User: What is the target?

Expert: An NAD-dependent epimerase/dehydratase from Segatella copri, possibly just one domain of it.

User: Here are the sequences.

Target: MLVSFGSYFEIGENSENRSFSENDLLLSMRRVPNAYCISKRLLSRYFSSVSDKASFLHFILPTIYSEYEDQNRLIPYMLRAIKNGEKLSFTSGEQVRQYLYVDEVPKIIEEAIDRHIPSGIYNIEGNETLSVKQIVCKLLEAYGIQPDVGMFGTAQRQDEGMKILRLDGSKLNSLIDHYCNHTILSVLGKYESFIRQT

Starting minibinder: SREYRERRDDERNIKEILVTSRRGGVTIRVNAFIFRLDGRLVLLVAVRRRDDDGVRVVAVAAFVSDDDDDKFSSS

Predicted structure:
């Protein structure tokens, strides 16, 4: 039996406020902006094409976060800026992503295998669907800092056209009972501990 | 009966997660290794099964994140 991963970036460019099923990802003709997204889309479609001939669990992941992530990612950027008293600067902050703490993934895989779920492709739905603005506000409040409207719209970066990305995980959730215990706020201590040690 | 363990290897900057379950005579172990490589978050997963016939590696998988999303510059 094979285990493999896809990414919900396979759906491509999107501004619709909706969740995408496994079939939505497999059938999407939306534009993808880079080779990473193309490679993930191709891998998922390969597994779809061999579903009658191979035993596999192919998990399509949302946005995975961890204290080990690049220091230029949102959470470590925020924590560094707060710690150092730095001025915060963001784009509009309207992009929406679905978040899952990395430690949830091996727990989900273990239960899926333990329960002998059928061979196939499965979305792993993250437990927090949030805009960048919502995350920024949550983090500032956790540290007792008043959000400032002027923080947004001042930074520049290229927009990849993926404004909203959301997985519908109902297929997997009908087969396992896993409950995600971690949220961004609940794991801030892991980020703080990691920053102090590095 | 599900067990979860976490360990850090500070020299290699790797987190290891072990998830173990036991049912009847079967033990399933999922090892996950979390680290950063060339600016990307990496999750490696290995699945092992133990039963009356011994221990087998059932699956190995890797996920590499897209580092272009949610990236922020400090300068």
């Amino acid at each position: 039996m094979l285990v493999s991963f896809g990414s919900y970036f396979e759906i491509g460019e999107n501004s619709e406020n909706r969740s995408f099923s496994e079939n939505d990802l497999l059938l999407s003709m939306r534009r993808v902006p880079n080779a990473y997204c193309i490679s993930k889309r191709l891998l998922s479609r390969y597994f779809s094409s061999v579903s009658d001939k191979a035993s596999f669990l192919h998990f399509i992941l949302p946005t995975i976060y961890s204290e080990y992530e690049d220091q230029n990612r949102l959470i470590p950027y925020m924590l560094r800026a707060i710690k150092n008293g730095e001025k915060l600067s963001f784009t509009s902050g309207e992009q929406v992503r679905q978040y899952l703490y990395v430690d949830e993934v091996p727990k989900i895989i273990e239960e899926a295998i333990d329960r002998h779920i059928p061979s196939g492709i499965y979305n792993i739905e993250g437990n927090e669907t949030l805009s960048v603005k919502q995350i920024v506000c949550k983090l500032l409040e956790a540290y007792g800092i008043q959000p400032d409207v002027g923080m947004f719209g001042t930074a520049q970066r290229q927009d990849e056209g993926m404004k909203i990305l959301r997985l519908d995980g109902s297929k997997l959730n009908s087969l396992i009972d896993h409950y995600c215990n971690h949220t961004i706020l609940s794991v801030l201590g892991k980020y703080e501990s990691f920053i102090r040690q590095t | 009966s599900r067990e979860y363990r976490e360990r850090r290897d500070d020299e290699r900057n790797i987190k290891e997660i072990l998830v173990t379950s036991r049912r009847g005579g079967v033990t399933i172990r999922v090892n996950a290794f979390i680290f950063r490589l060339d600016g990307r978050l990496v999750l490696l997963v290995a699945v092992r099964r133990r039963d009356d016939d011994g221990v087998r590696v059932v699956a190995v998988a890797a996920f590499v994140s897209d580092d272009d999303d949610d990236k922020f510059s400090s300068s």

Where does it sit?

Expert: Its strands cover a hydrophobic patch around the target's Phe5, Val102, Pro106 and Ile113, bordered by acidic residues. Its tail reaches the target's Phe9, Tyr36 and Tyr77. All structures and binding changes here come from computer prediction, not lab measurement.

User: What does Asn13→Gly/Phe63→Tyr/Asp70→Gln/Phe72→Tyr do to the binder?

Expert: This variant is predicted to bind better and becomes the parent, the design to beat. Gln70 gains hydrogen bonds to the target's Tyr99 and Leu74 backbone. Both tyrosines keep the phenylalanines' contacts, while Gly13 gives up the target's Phe194. The new bonds may explain the gain, but no mutation is isolated.

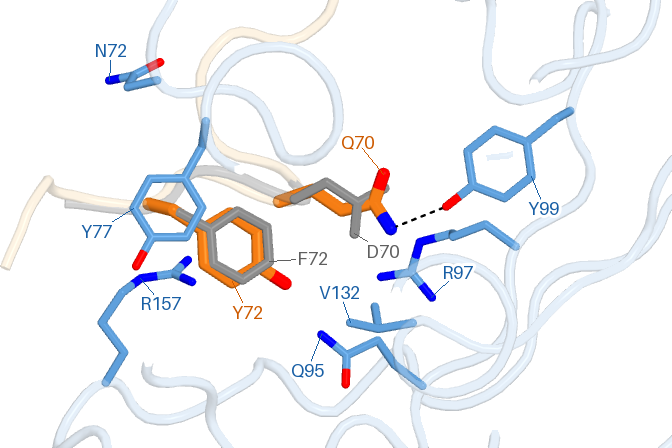
Phe72→Tyr and Asp70→Gln near the target's Tyr77 and Tyr99, with old side chains gray, new ones orange and target residues blue. Throughout, dashed lines are the polar contacts of just the one model drawn; the discussion ignores those that don't recur across predictions.

User: And Arg23→Lys/Asp69→Lys?

Expert: The pair is predicted to be harmless, so the parent stays. Salt bridges disappear from position 23 to the target's Asp114 and from position 69 to its Arg97. Apparently neither is essential.

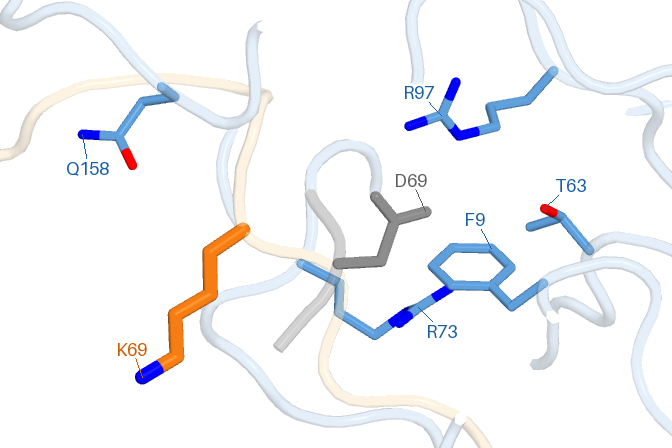
Asp69→Lys near the target's Phe9, Arg73 and Arg97.

User: What about Ile17→Val/Arg36→Ala/Asp66→Phe/Ser73→Ala?

Expert: Predicted binding is about the same. Val17 still touches the target's Pro106, and Ala36 loses hydrogen bonds to the backbone of its Tyr68 and Glu69. In the tail, Phe66 adds contact with the target's Cys37, while position 73 remains peripheral.

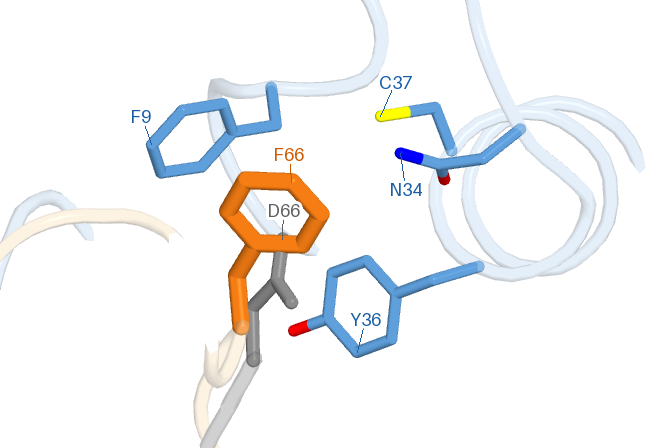
Asp66→Phe beside the target's Phe9, Tyr36 and Cys37.

User: Lys15→Arg/Ile17→Pro/Tyr63→Asn/Ser74→Asn?

Expert: That is a far poorer predicted binder. Lys15 forms salt bridges with the target's Glu67 and Asp103, but Arg15, Pro17 and Asn74 make no lasting contact. Asn63 loses the target's Ile64, though it hydrogen-bonds to Lys40. Proline may also distort the binder's second strand, since it lacks a backbone amide hydrogen.

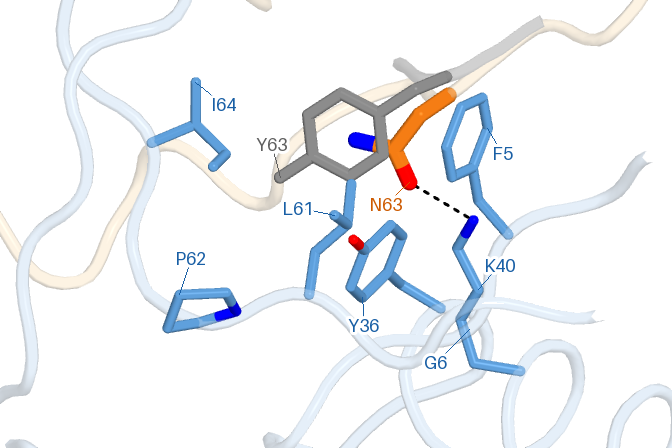
Tyr63→Asn among the target's Phe5, Lys40, Leu61 and Ile64.

User: How does Arg2→Thr/Ser21→Phe/Ala59→Leu/Asp66→Thr fare?

Expert: It is predicted to bind worse. Thr2 loses salt bridges to the target's Glu110 and Asp114, and Phe21 replaces a hydrogen bond to Glu110 with packing. Leu59 shifts from the target's Val3 to Leu2, and Thr66 loses its Phe9 and Arg73. Leaving the acidic edge with fewer polar partners is one plausible cost.

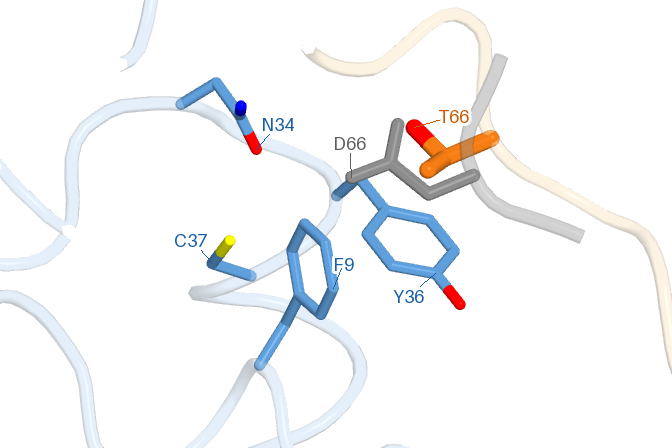
Asp66→Thr near the target's Phe9 and Tyr36.

User: Arg8→Glu/Ile17→Arg?

Expert: Together they are predicted to be harmful. Glu8 loses the target's Ser193 and Phe194 and approaches its negative Glu67. Arg17 gains a salt bridge to the target's Asp103, but leaves Pro106 and nears the positive Lys190. Repulsion and lost packing probably outweigh the bridge.

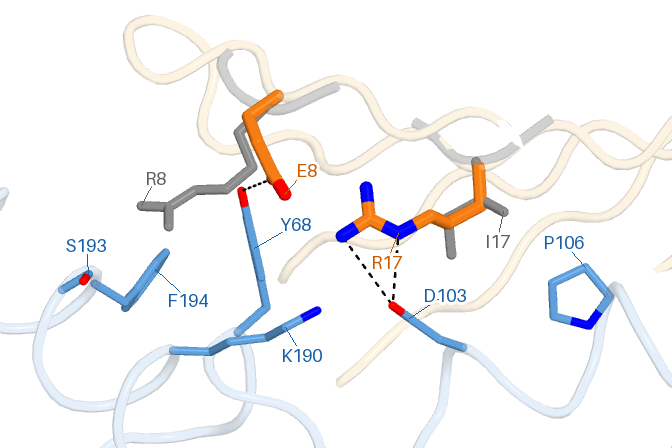
Arg8→Glu and Ile17→Arg near the target's Asp103, Pro106, Lys190 and Phe194.

User: Arg23→Tyr/Val47→Ile?

Expert: The prediction hardly moves. Tyr23 rests against the target's Asp114 without the salt bridge. Ile47 extends from the target's Ile113 to Val3 and Ile109, so a larger hydrophobic side chain seems to fit.

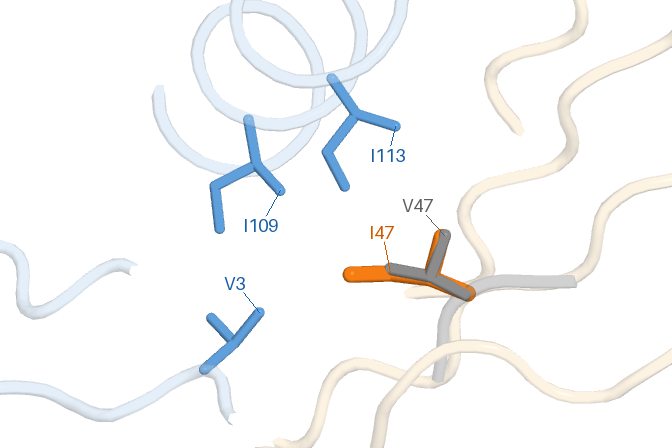
Val47→Ile among the target's Val3, Ile109 and Ile113.

User: What happens with Leu41→Ala/Tyr63→Phe?

Expert: The variant is a poorer predicted binder. Ala41 touches the target's Glu69 instead of Ser66 and Tyr68. Phe63 keeps the target's Ile64 but loses Phe5 and Leu61. Phenylalanine reaches all three in the starting design, so shortening Leu41 may shift how the sheet sits.

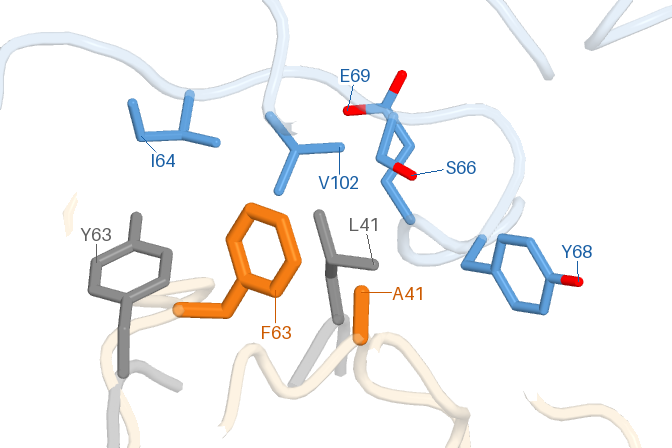
Leu41→Ala and Tyr63→Phe near the target's Ile64, Ser66 and Tyr68, with the old binder laid onto the new pose.

User: Asp66→Phe/Gln70→Asp?

Expert: These are predicted to be harmless. Asp70 keeps the backbone bond to the target's Leu74 but loses the bond to Tyr99. Phe66 adds the target's Cys37 and trades a backbone bond with Arg73 for one with Tyr36. Gains and losses may cancel.

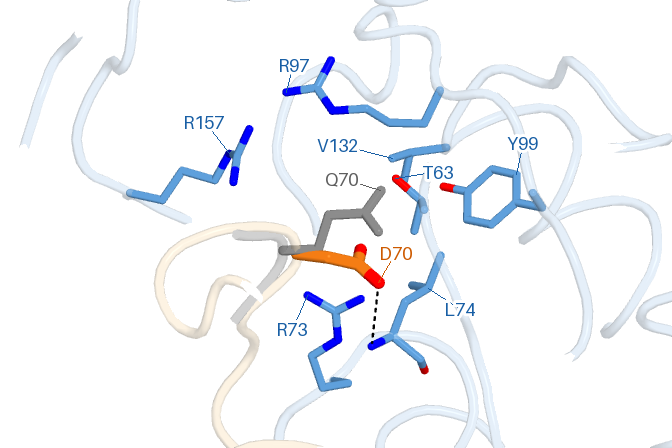
Gln70→Asp near the target's Leu74, Arg97 and Tyr99.

User: And Ile14→Tyr/Ile34→Phe/Ala61→Thr/Gln70→Asp?

Expert: Predicted binding is much worse. Phe34 leaves the target's Tyr68 for Pro106, Thr61 brings a hydroxyl beside its Val3 and Phe5, and Tyr14 stays marginal. Asp70 swaps its hydrogen bonds for a salt bridge to the target's Arg157. Since the previous variant tolerates Asp70, bulk at 34 or polarity at 61 seems the likelier trouble.

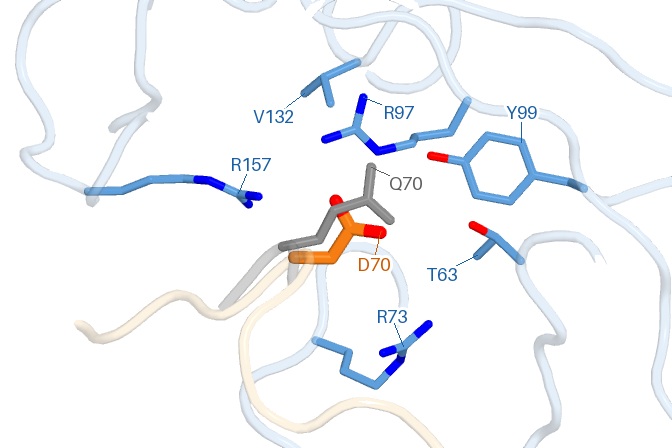
Gln70→Asp near the target's Tyr99 and Arg157.

User: Arg40→Ile/Leu43→Met?

Expert: The predicted effect is neutral. Position 40 contributes little contact either way. Flexible, nonpolar Met43 preserves packing against the target's Val102 and Val105 and also reaches Phe5.

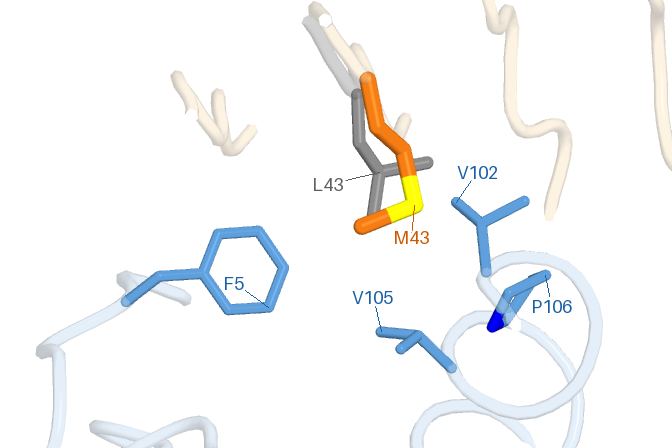
Leu43→Met among the target's Phe5, Val102 and Val105.

User: Ile28→Leu/Asp66→Asn?

Expert: This pair is predicted to be helpful, and the variant becomes the parent. Leu28, on the third strand, keeps the target's Ile113 and Asp114 and adds Glu110. Uncharged Asn66 retains the aspartate's contacts and adds a backbone hydrogen bond with the target's Tyr36. Phe66 makes that bond too in a variant with no gain, so it may not be the whole explanation.

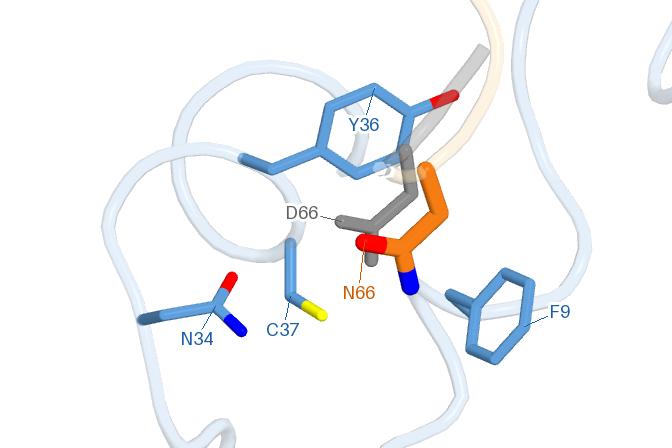
Asp66→Asn beside the target's Phe9 and Tyr36.

User: Ile17→Trp/Val30→Lys?

Expert: It is predicted to bind far worse. No reliable bound arrangement emerges, so the new contacts are unknown. In the parent, both positions lie against the target's Pro106, where a large ring or a buried charge could be hard to accommodate.

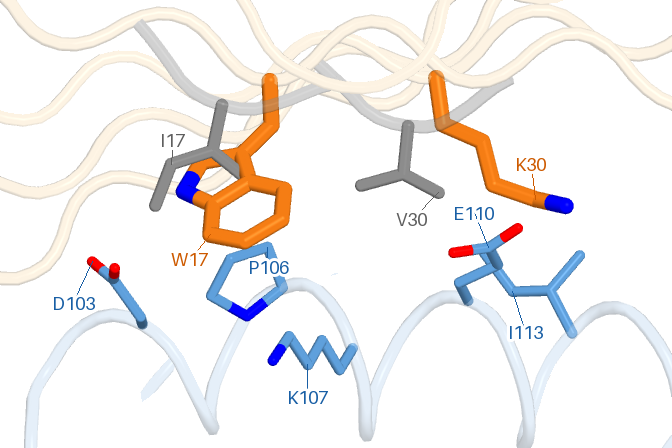
Ile17→Trp and Val30→Lys near the target's Asp103, Pro106 and Glu110.

User: Ala62→Arg/Lys71→Arg?

Expert: Predicted binding is essentially unchanged. Position 62 only grazes the target's Phe5 either way. Arg71 exchanges contact with the target's Asn72 for a salt bridge to its Asp70 and a backbone bond with Arg157, without evident benefit.

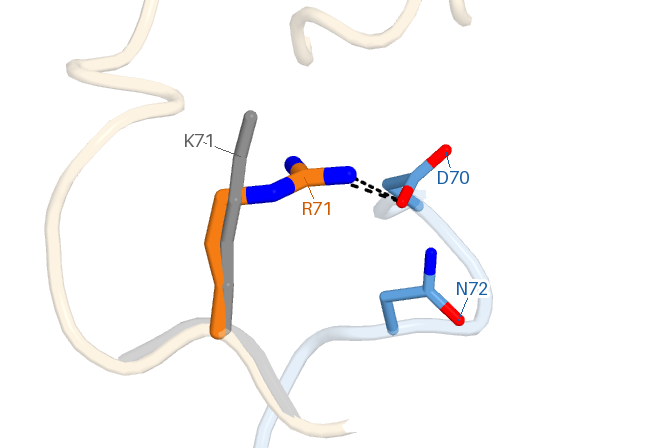
Lys71→Arg near the target's Asp70 and Asn72.

User: Ile17→Val/Asp68→Asn?

Expert: They are predicted to be harmless. Val17 again keeps the target's Pro106 while losing Asp103, and Asn68 drops a hydrogen bond to its Asn34. Both lost contacts appear dispensable.

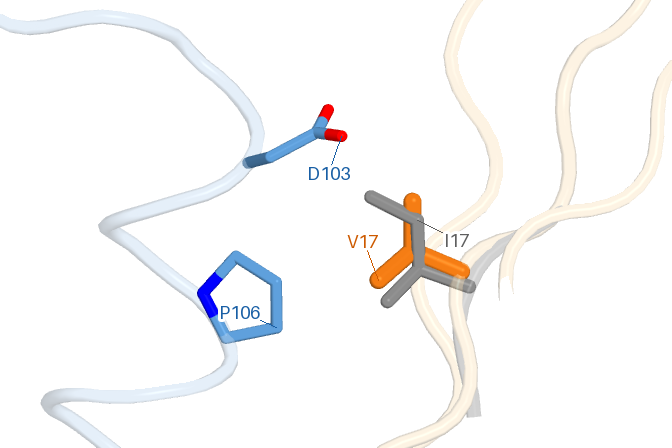
Ile17→Val beside the target's Asp103 and Pro106.

User: Which design is best overall?

Expert: The one carrying Asn13→Gly/Ile28→Leu/Phe63→Tyr/Asp66→Asn/Asp70→Gln/Phe72→Tyr, which is predicted to bind better than the start.

Its sequence: SREYRERRDDERGIKEILVTSRRGGVTLRVNAFIFRLDGRLVLLVAVRRRDDDGVRVVAVAAYVSNDDDQKYSSS

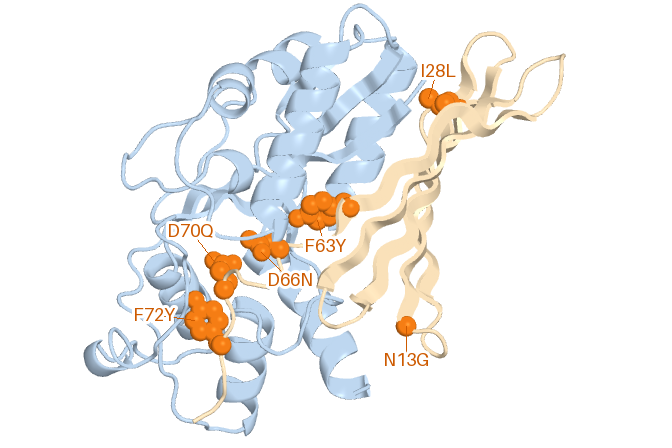
The final complex, with the target pale blue, the binder pale orange and side chains that differ from the start as orange spheres.

User: What does this target want from a binder?

Expert: The predictions favor a hydrophobic sheet with polar edges, though the mutations come in groups, so individual roles are inferred. On the binder, keep isoleucine or valine at 17 and valine at 30 over the target's Pro106. Use aliphatic side chains at 28, 34, 41, 43 and 47, alanine at 61, and an aromatic ring at 63 against the target's Phe5, Leu61 and Ile64.

Let the binder's Arg2, Arg8, Lys15 and Ser21 face the acidic border. In its tail, the best design pairs Asn66 and Gln70 for hydrogen bonding with Tyr72 for packing.

Avoid proline, arginine or tryptophan at binder position 17, negative charge at 8, lysine at 30, bulk at 34, and shrinking 41 or 63. Each appears in a poorer predicted binder.